Binding a bacterial DnaJ, side chain by side chain

The surface our binder covers is the open edge of a beta sheet, together with the largely hydrophobic stretch where that sheet meets a long helix. It belongs to a Bradyrhizobium protein annotated as the molecular chaperone DnaJ, and our sequence may be just one domain of it.

Here is the target: MREIALAFLLVLAGATPWPVSAAPDAASYPTAAAALEALRAKPGVKTSVRSGWTVIEDGATLSLWSFPPAGHPAYPAAIQRRVVQEGSDVVIRMNVLCEASRVACDALVADFEALNGRIRKEMQR

And here is the starting minibinder, 63 residues long: MKLKFHLEPQDDIQYVESEDGKIHTYEVEPLKVPELEKDVSEEEIKKFAKEVYEFLKKFIIIQ

Predicted complex (target, then binder):
């Protein structure tokens, strides 16, 4: 594992003690709140609120996270969309963690799939 | 870059439910964005991915 004691003494030089790795998927968090808290603490992210939704932009990984407000039928939830190069393709991957009823969670996913489809149409024009 | 369709299953969703049934997780098959121009470099693909990300940020709210 890491040499934590030495890393603490040297970490004041601004180097991150963590290995560079792929961003965690939404499903890797135990709850949507845990995902939100972890992301808000991540250096370099931009947090904003739009129409009650908390949005976190993690530009280093080309990731966009959306968290519905309290009162939304699918609350609490975390929707992660990430732009990924897959070979010679560029794709949008989506991972969702949702703690509401299955019906509400399914609807949330469908809404974001439709939203993502609008991106494809806009880029084709 | 040429048209690139590997037959990724459309609308395939990998769903996992927690043991207590309270947490629903979904992995949605990737949505391909429009094809790049042919014979682009790795740097140009990376630049295009950033442009796609800027477009993605314009579609952050469910209507």
């Amino acid at each position: 594992m890491r040499e934590i004691a030495l890393a603490f003494l040297l970490v004041l030089a601004g180097a991150t003690p963590w290995p560079v790795s792929a961003a965690p998927d939404a499903a890797s968090y135990p709850t949507a709140a845990a995902a939100l808290e972890a992301l808000r603490a991540k250096p370099g992210v931009k947090t904003s609120v739009r129409s009650g939704w908390t949005v976190i932009e993690d530009g280093a990984t080309l990731s966009l996270w959306s968290f519905p407000p309290a009162g939304h039928p699918a609350y609490p939830a975390a929707i992660q969309r990430r732009v990924v190069q897959e070979g010679s393709d560029v794709v949008i991957r989506m991972n969702v963690l949702c703690e509401a009823s299955r019906v509400a969670c399914d609807a949330l996913v469908a809404d974001f799939e439709a939203l993502n489809g609008r991106i494809r149409k806009e880029m084709q024009r | 870059m040429k048209l690139k369709f590997h037959l990724e299953p459309q609308d395939d969703i990998q769903y996992v439910e927690s043991e207590d049934g309270k947490i629903h997780t979904y992995e949605v098959e990737p949505l391909k964005v429009p094809e790049l121009e042919k014979d682009v470099s790795e740097e140009e693909i990376k630049k295009f991915a950033k442009e796609v990300y800027e477009f993605l940020k314009k579609f952050i709210i469910i209507q």

The binder lays its third and fourth strands along target residues V90 to C98, and rests its helix across the neighboring sheet. Every structure and binding effect we discuss comes from calculation rather than experiment. Each mutant is made from, and compared with, the best design so far, which we call the template.

We begin with L31→G in the fourth strand, and predicted affinity decreases sharply. The leucine pairs its backbone with target I92 and nestles against target I92, N116 and R120. With glycine, the binder cannot be placed reliably. Losing the side chain probably both empties that space and loosens the strand.

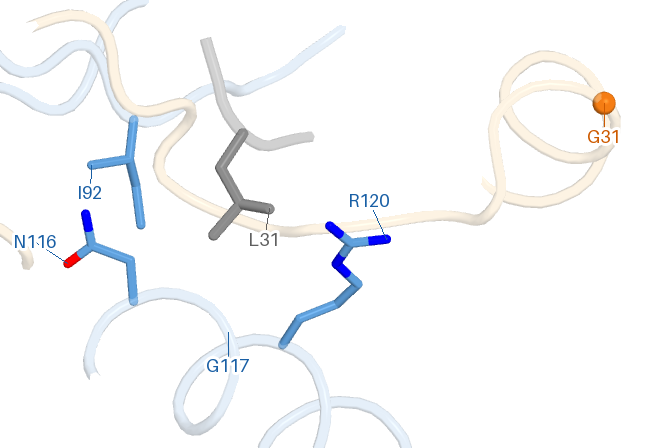
L31→G laid onto the template's pose near target I92, N116 and R120, with the old side chain gray, the new residue orange and target residues blue. In every panel, a dashed line is a polar contact in that particular model; the discussion ignores those that don't recur across predictions.

V28→K, in the third strand, ranks lower. Like valine, lysine hydrogen-bonds to the backbone of target M94 and touches target M94 and E113, and it even adds a salt bridge to the latter. Presumably that does not repay the loss of a compact, strand-favoring hydrophobic residue.

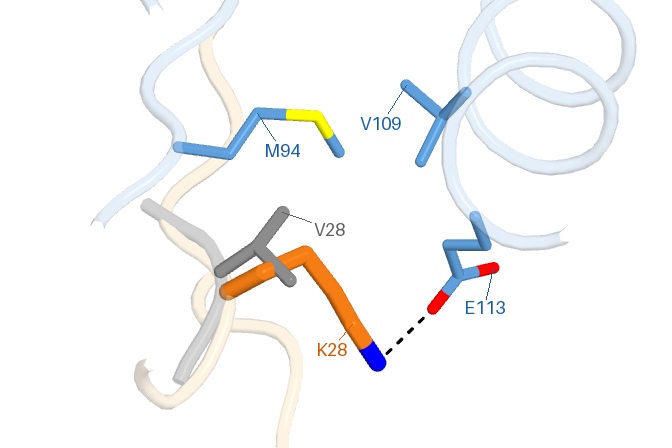
V28→K beside target M94, V109 and E113.

Now take Y26→V in the third strand with L56→Y in the helix. This mutant is predicted to bind far worse. Binder Y26 normally lies against target V96, C105 and V109 and hydrogen-bonds to D106, while binder L56 fits among target L64, R81 and I119. No dependable arrangement emerges for the mutant, so the cause could be a cavity at one site, crowding at the other, or both.

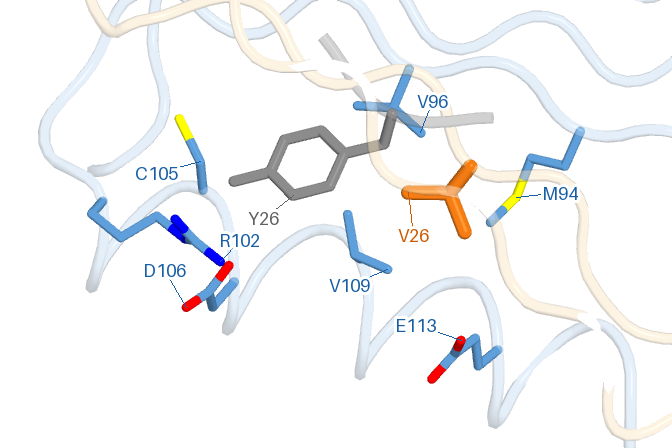
Y26→V with target residues including V96, C105, D106 and V109.

Pairing L36→V in a loop with V52→E in the helix is computed to be strongly unfavorable. Binder L36 only grazes target S88, whereas V52 sits against target V83, V90 and I92. The mutant's docking is uncertain. A carboxylate among those greasy side chains is the likelier culprit, though we cannot separate the replacements.

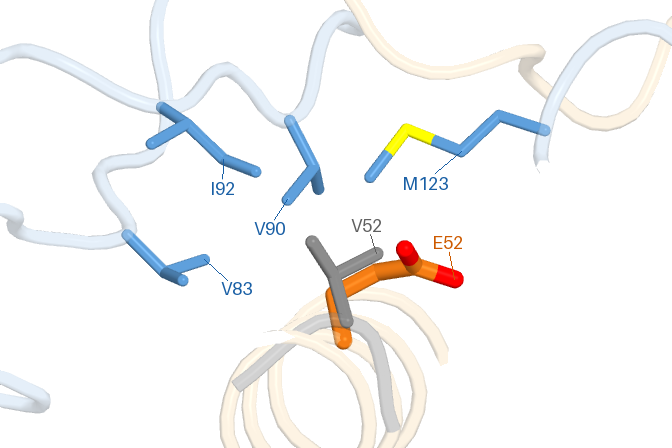
V52→E among target V83, V90, I92 and M123.

With Y15→E in the second strand and V33→Y in the fourth, predicted affinity decreases. The glutamate keeps contact with target R102 and adds a salt bridge. But Y33 gives up valine's backbone hydrogen bond to target V90 and its contacts with target I92 and M123, and the third strand loses contacts too. Disturbed strand pairing may be responsible, although neither replacement is tested alone.

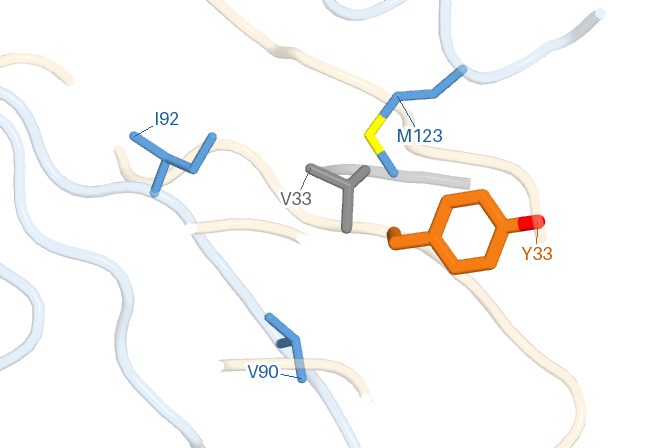
V33→Y near target V90, I92 and M123.

P34→S in the fourth strand, together with K38→I in the following loop, ranks about level with the template. Serine trades proline's contacts with target M123 and Q124 for a backbone hydrogen bond to target V90, perhaps an even exchange. Binder position 38 makes no lasting contact with either side chain.

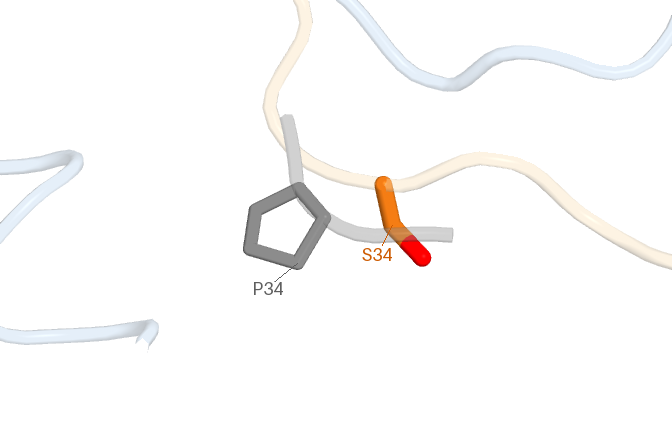
P34→S with the old binder laid onto the new pose, and no target residue close enough to draw.

Back on the helix, Y53→L is predicted to bind worse. The tyrosine hydrogen-bonds to the backbone of target D58 and S63 while lying against target G59, L62, S63 and V83. Leucine finds target E57, L62 and L64, but has neither the ring nor the hydroxyl, and this partly polar site seems to reward that combination.

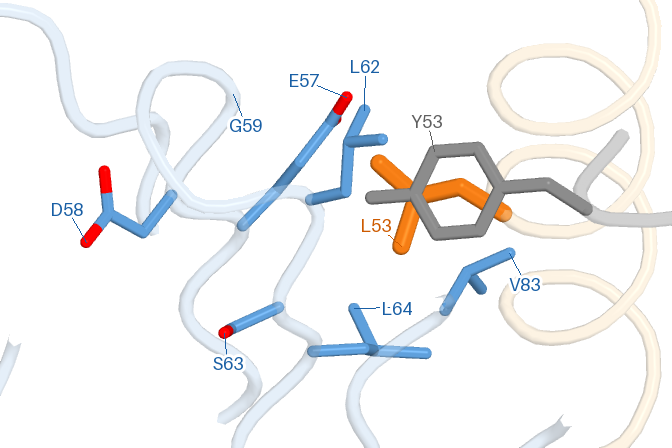
Y53→L with target residues including D58, L62, S63 and L64.

V52→W in the helix plus Q63→E at the C terminus leaves predicted affinity essentially unchanged. Tryptophan keeps target I92 and reaches I119 and M123 in place of V83 and V90, while binder F48 and L56 lose their hold on the target helix. The terminal residue stays unengaged. Position 52 apparently tolerates hydrophobic bulk by redistributing contacts.

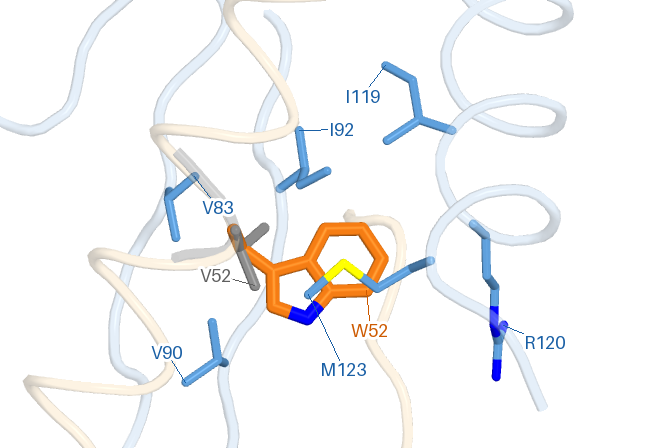
V52→W among target residues including V90, I92, I119 and M123.

E27→I, in the third strand, is computed to be roughly neutral. The salt bridge to target R93 disappears, and isoleucine merely brushes target M94 and N95. That ion pair seems worth little, as is common where water competes for the charges.

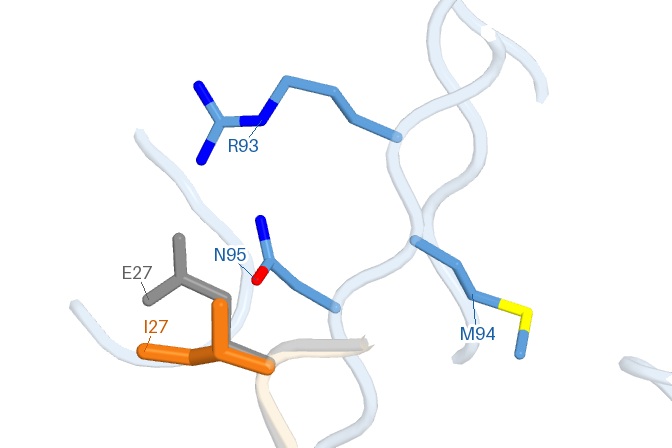
E27→I beside target R93, M94 and N95.

At the N terminus, M1→V hardly moves the ranking. Neither residue engages the target steadily, and our template is still the starting design.

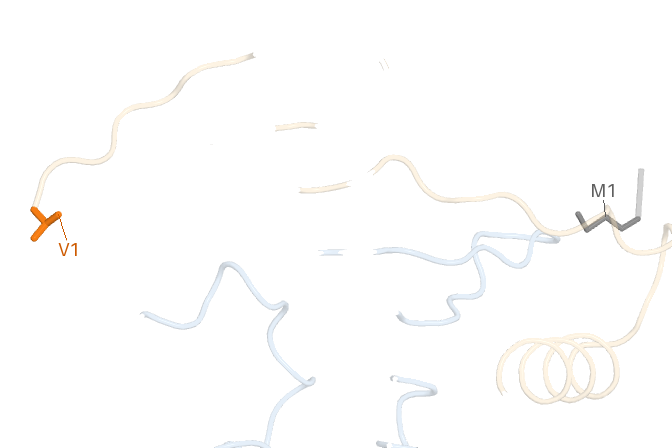
M1→V with the old binder laid onto the new pose, and no target residue within drawing range.

With V33→F in the fourth strand, predicted affinity increases. Phenylalanine keeps the backbone hydrogen bond to target V90 and the contacts with target I92 and M123, and its packing shifts from V90 to R120. Binder K32 also gains a backbone hydrogen bond to that arginine. The ring plausibly fills the space between strand and helix better. The earlier tyrosine mutant may have suffered from its hydroxyl, or from its partner replacement. F33 joins the template.

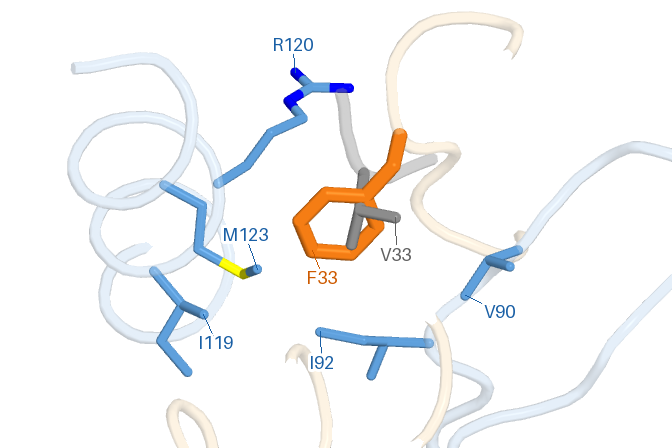
V33→F among target V90, I92, I119, R120 and M123.

On this template, P34→S alone ranks lower. Proline's contact with target Q124 gives way to a hydrogen bond with the backbone of target V90. Some neighbors gain contacts, but binder L31 loses its packing against target I92, which may outweigh them.

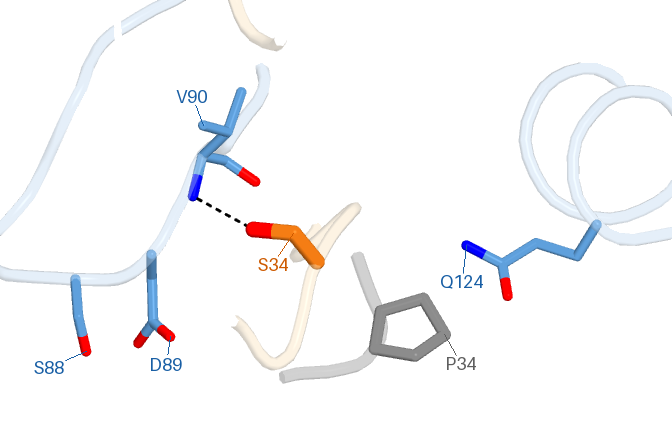
P34→S near target S88, D89, V90 and Q124.

Combine P34→S with its neighbor E35→I, and the mutant is predicted to bind better. Serine leaves target Q124 and only skims D89, and isoleucine, like glutamate, scarcely meets target S88 and D89. Elsewhere, binder M1, L7 and E8 pick up target M123, Q124 and R120 respectively, while binder V28, P30 and K32 lose contacts. Since serine alone ranks lower, I35 makes the difference in this background. The local contacts do not say why, though removing a negative charge near target D89 may help. Both replacements enter the template.

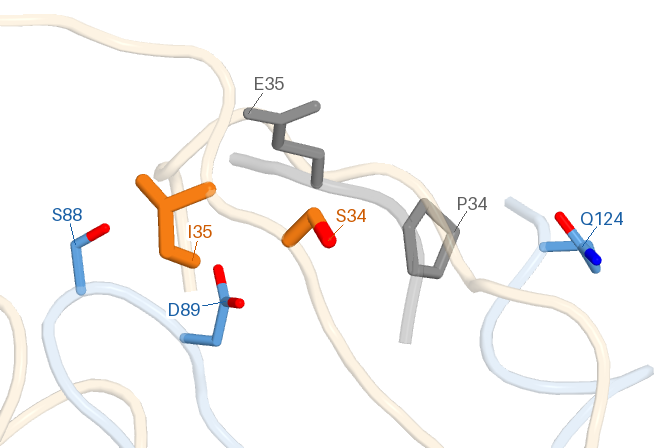
E35→I and P34→S beside target S88, D89 and Q124.

Y53→Q in the helix is computed to be unfavorable. Glutamine retains contact with target L62 and the hydrogen bond to the S63 backbone, but loses target D58, G59 and V83. Binder E8, Q10 and I13 also lose contacts with the target helix. As with leucine, supplying only part of tyrosine's chemistry appears insufficient.

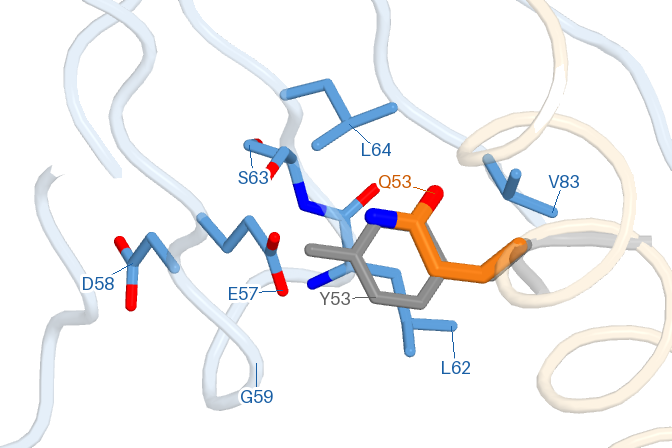
Y53→Q with target residues including D58, G59, L62, S63 and V83.

K46→Q, also in the helix, makes no real difference to predicted affinity. Lysine only just reaches target Q85 and glutamine makes no persistent contact, so there is probably little to lose. The template keeps K46.

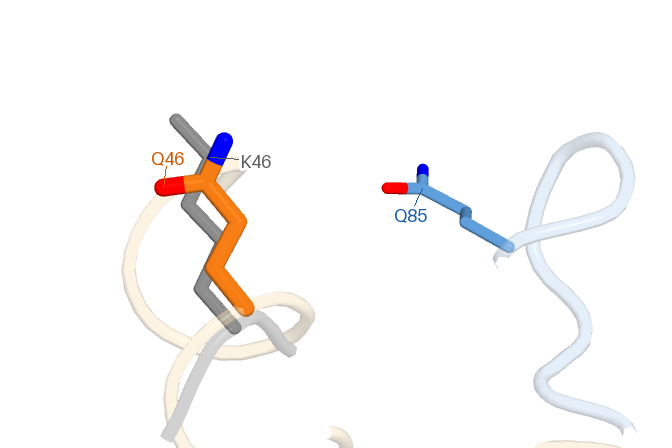
K46→Q near target Q85.

Y15→T with E27→L, in the second and third strands, ranks about the same as the template and is not carried forward. Threonine loses tyrosine's hydrogen bond and packing with target R102, while leucine settles against target R93 and N95, which glutamate hardly reaches. The effects may cancel, or both may be small.

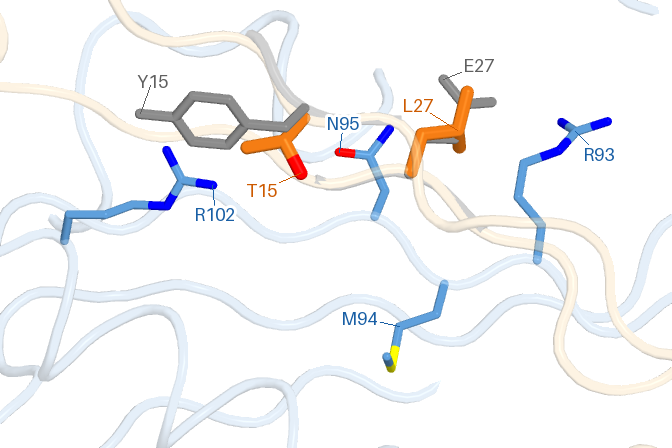
E27→L and Y15→T with target R93, M94, N95 and R102.

Our best design therefore carries V33→F, P34→S and E35→I, and is predicted to bind far better than the start, with a confidently modelled interface.

Here is its sequence: MKLKFHLEPQDDIQYVESEDGKIHTYEVEPLKFSILEKDVSEEEIKKFAKEVYEFLKKFIIIQ

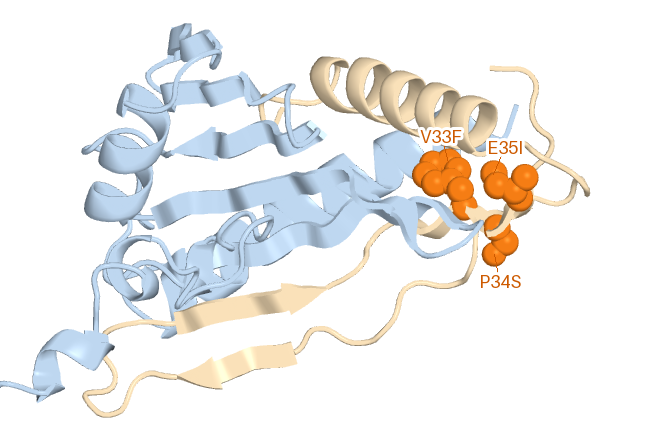
The whole final complex, with the target pale blue, the binder pale orange and side chains that differ from the start as orange spheres.

So what does this target want? The predictions favor a binder that extends its sheet, with binder positions 24, 26, 28, 31 and 33 pairing with the backbone of target C98, V96, M94, I92 and V90. Along that edge they favor a compact hydrophobic residue at 28, leucine at 31 and phenylalanine at 33, and probably tyrosine at 26 to reach target D106. Serine at 34 is favored only alongside isoleucine at 35.

On the binder's helix, they favor tyrosine at 53, a hydrophobic residue of flexible size at 52, and possibly leucine at 56. Binder positions 1, 27 and 46 look tolerant. The predictions argue against glycine at 31, lysine at 28, leucine or glutamine at 53 and, less certainly, glutamate at 52 and tyrosine at 33. Across this series, intact strand pairing and well-fitted hydrophobic side chains appear to count for more than added salt bridges.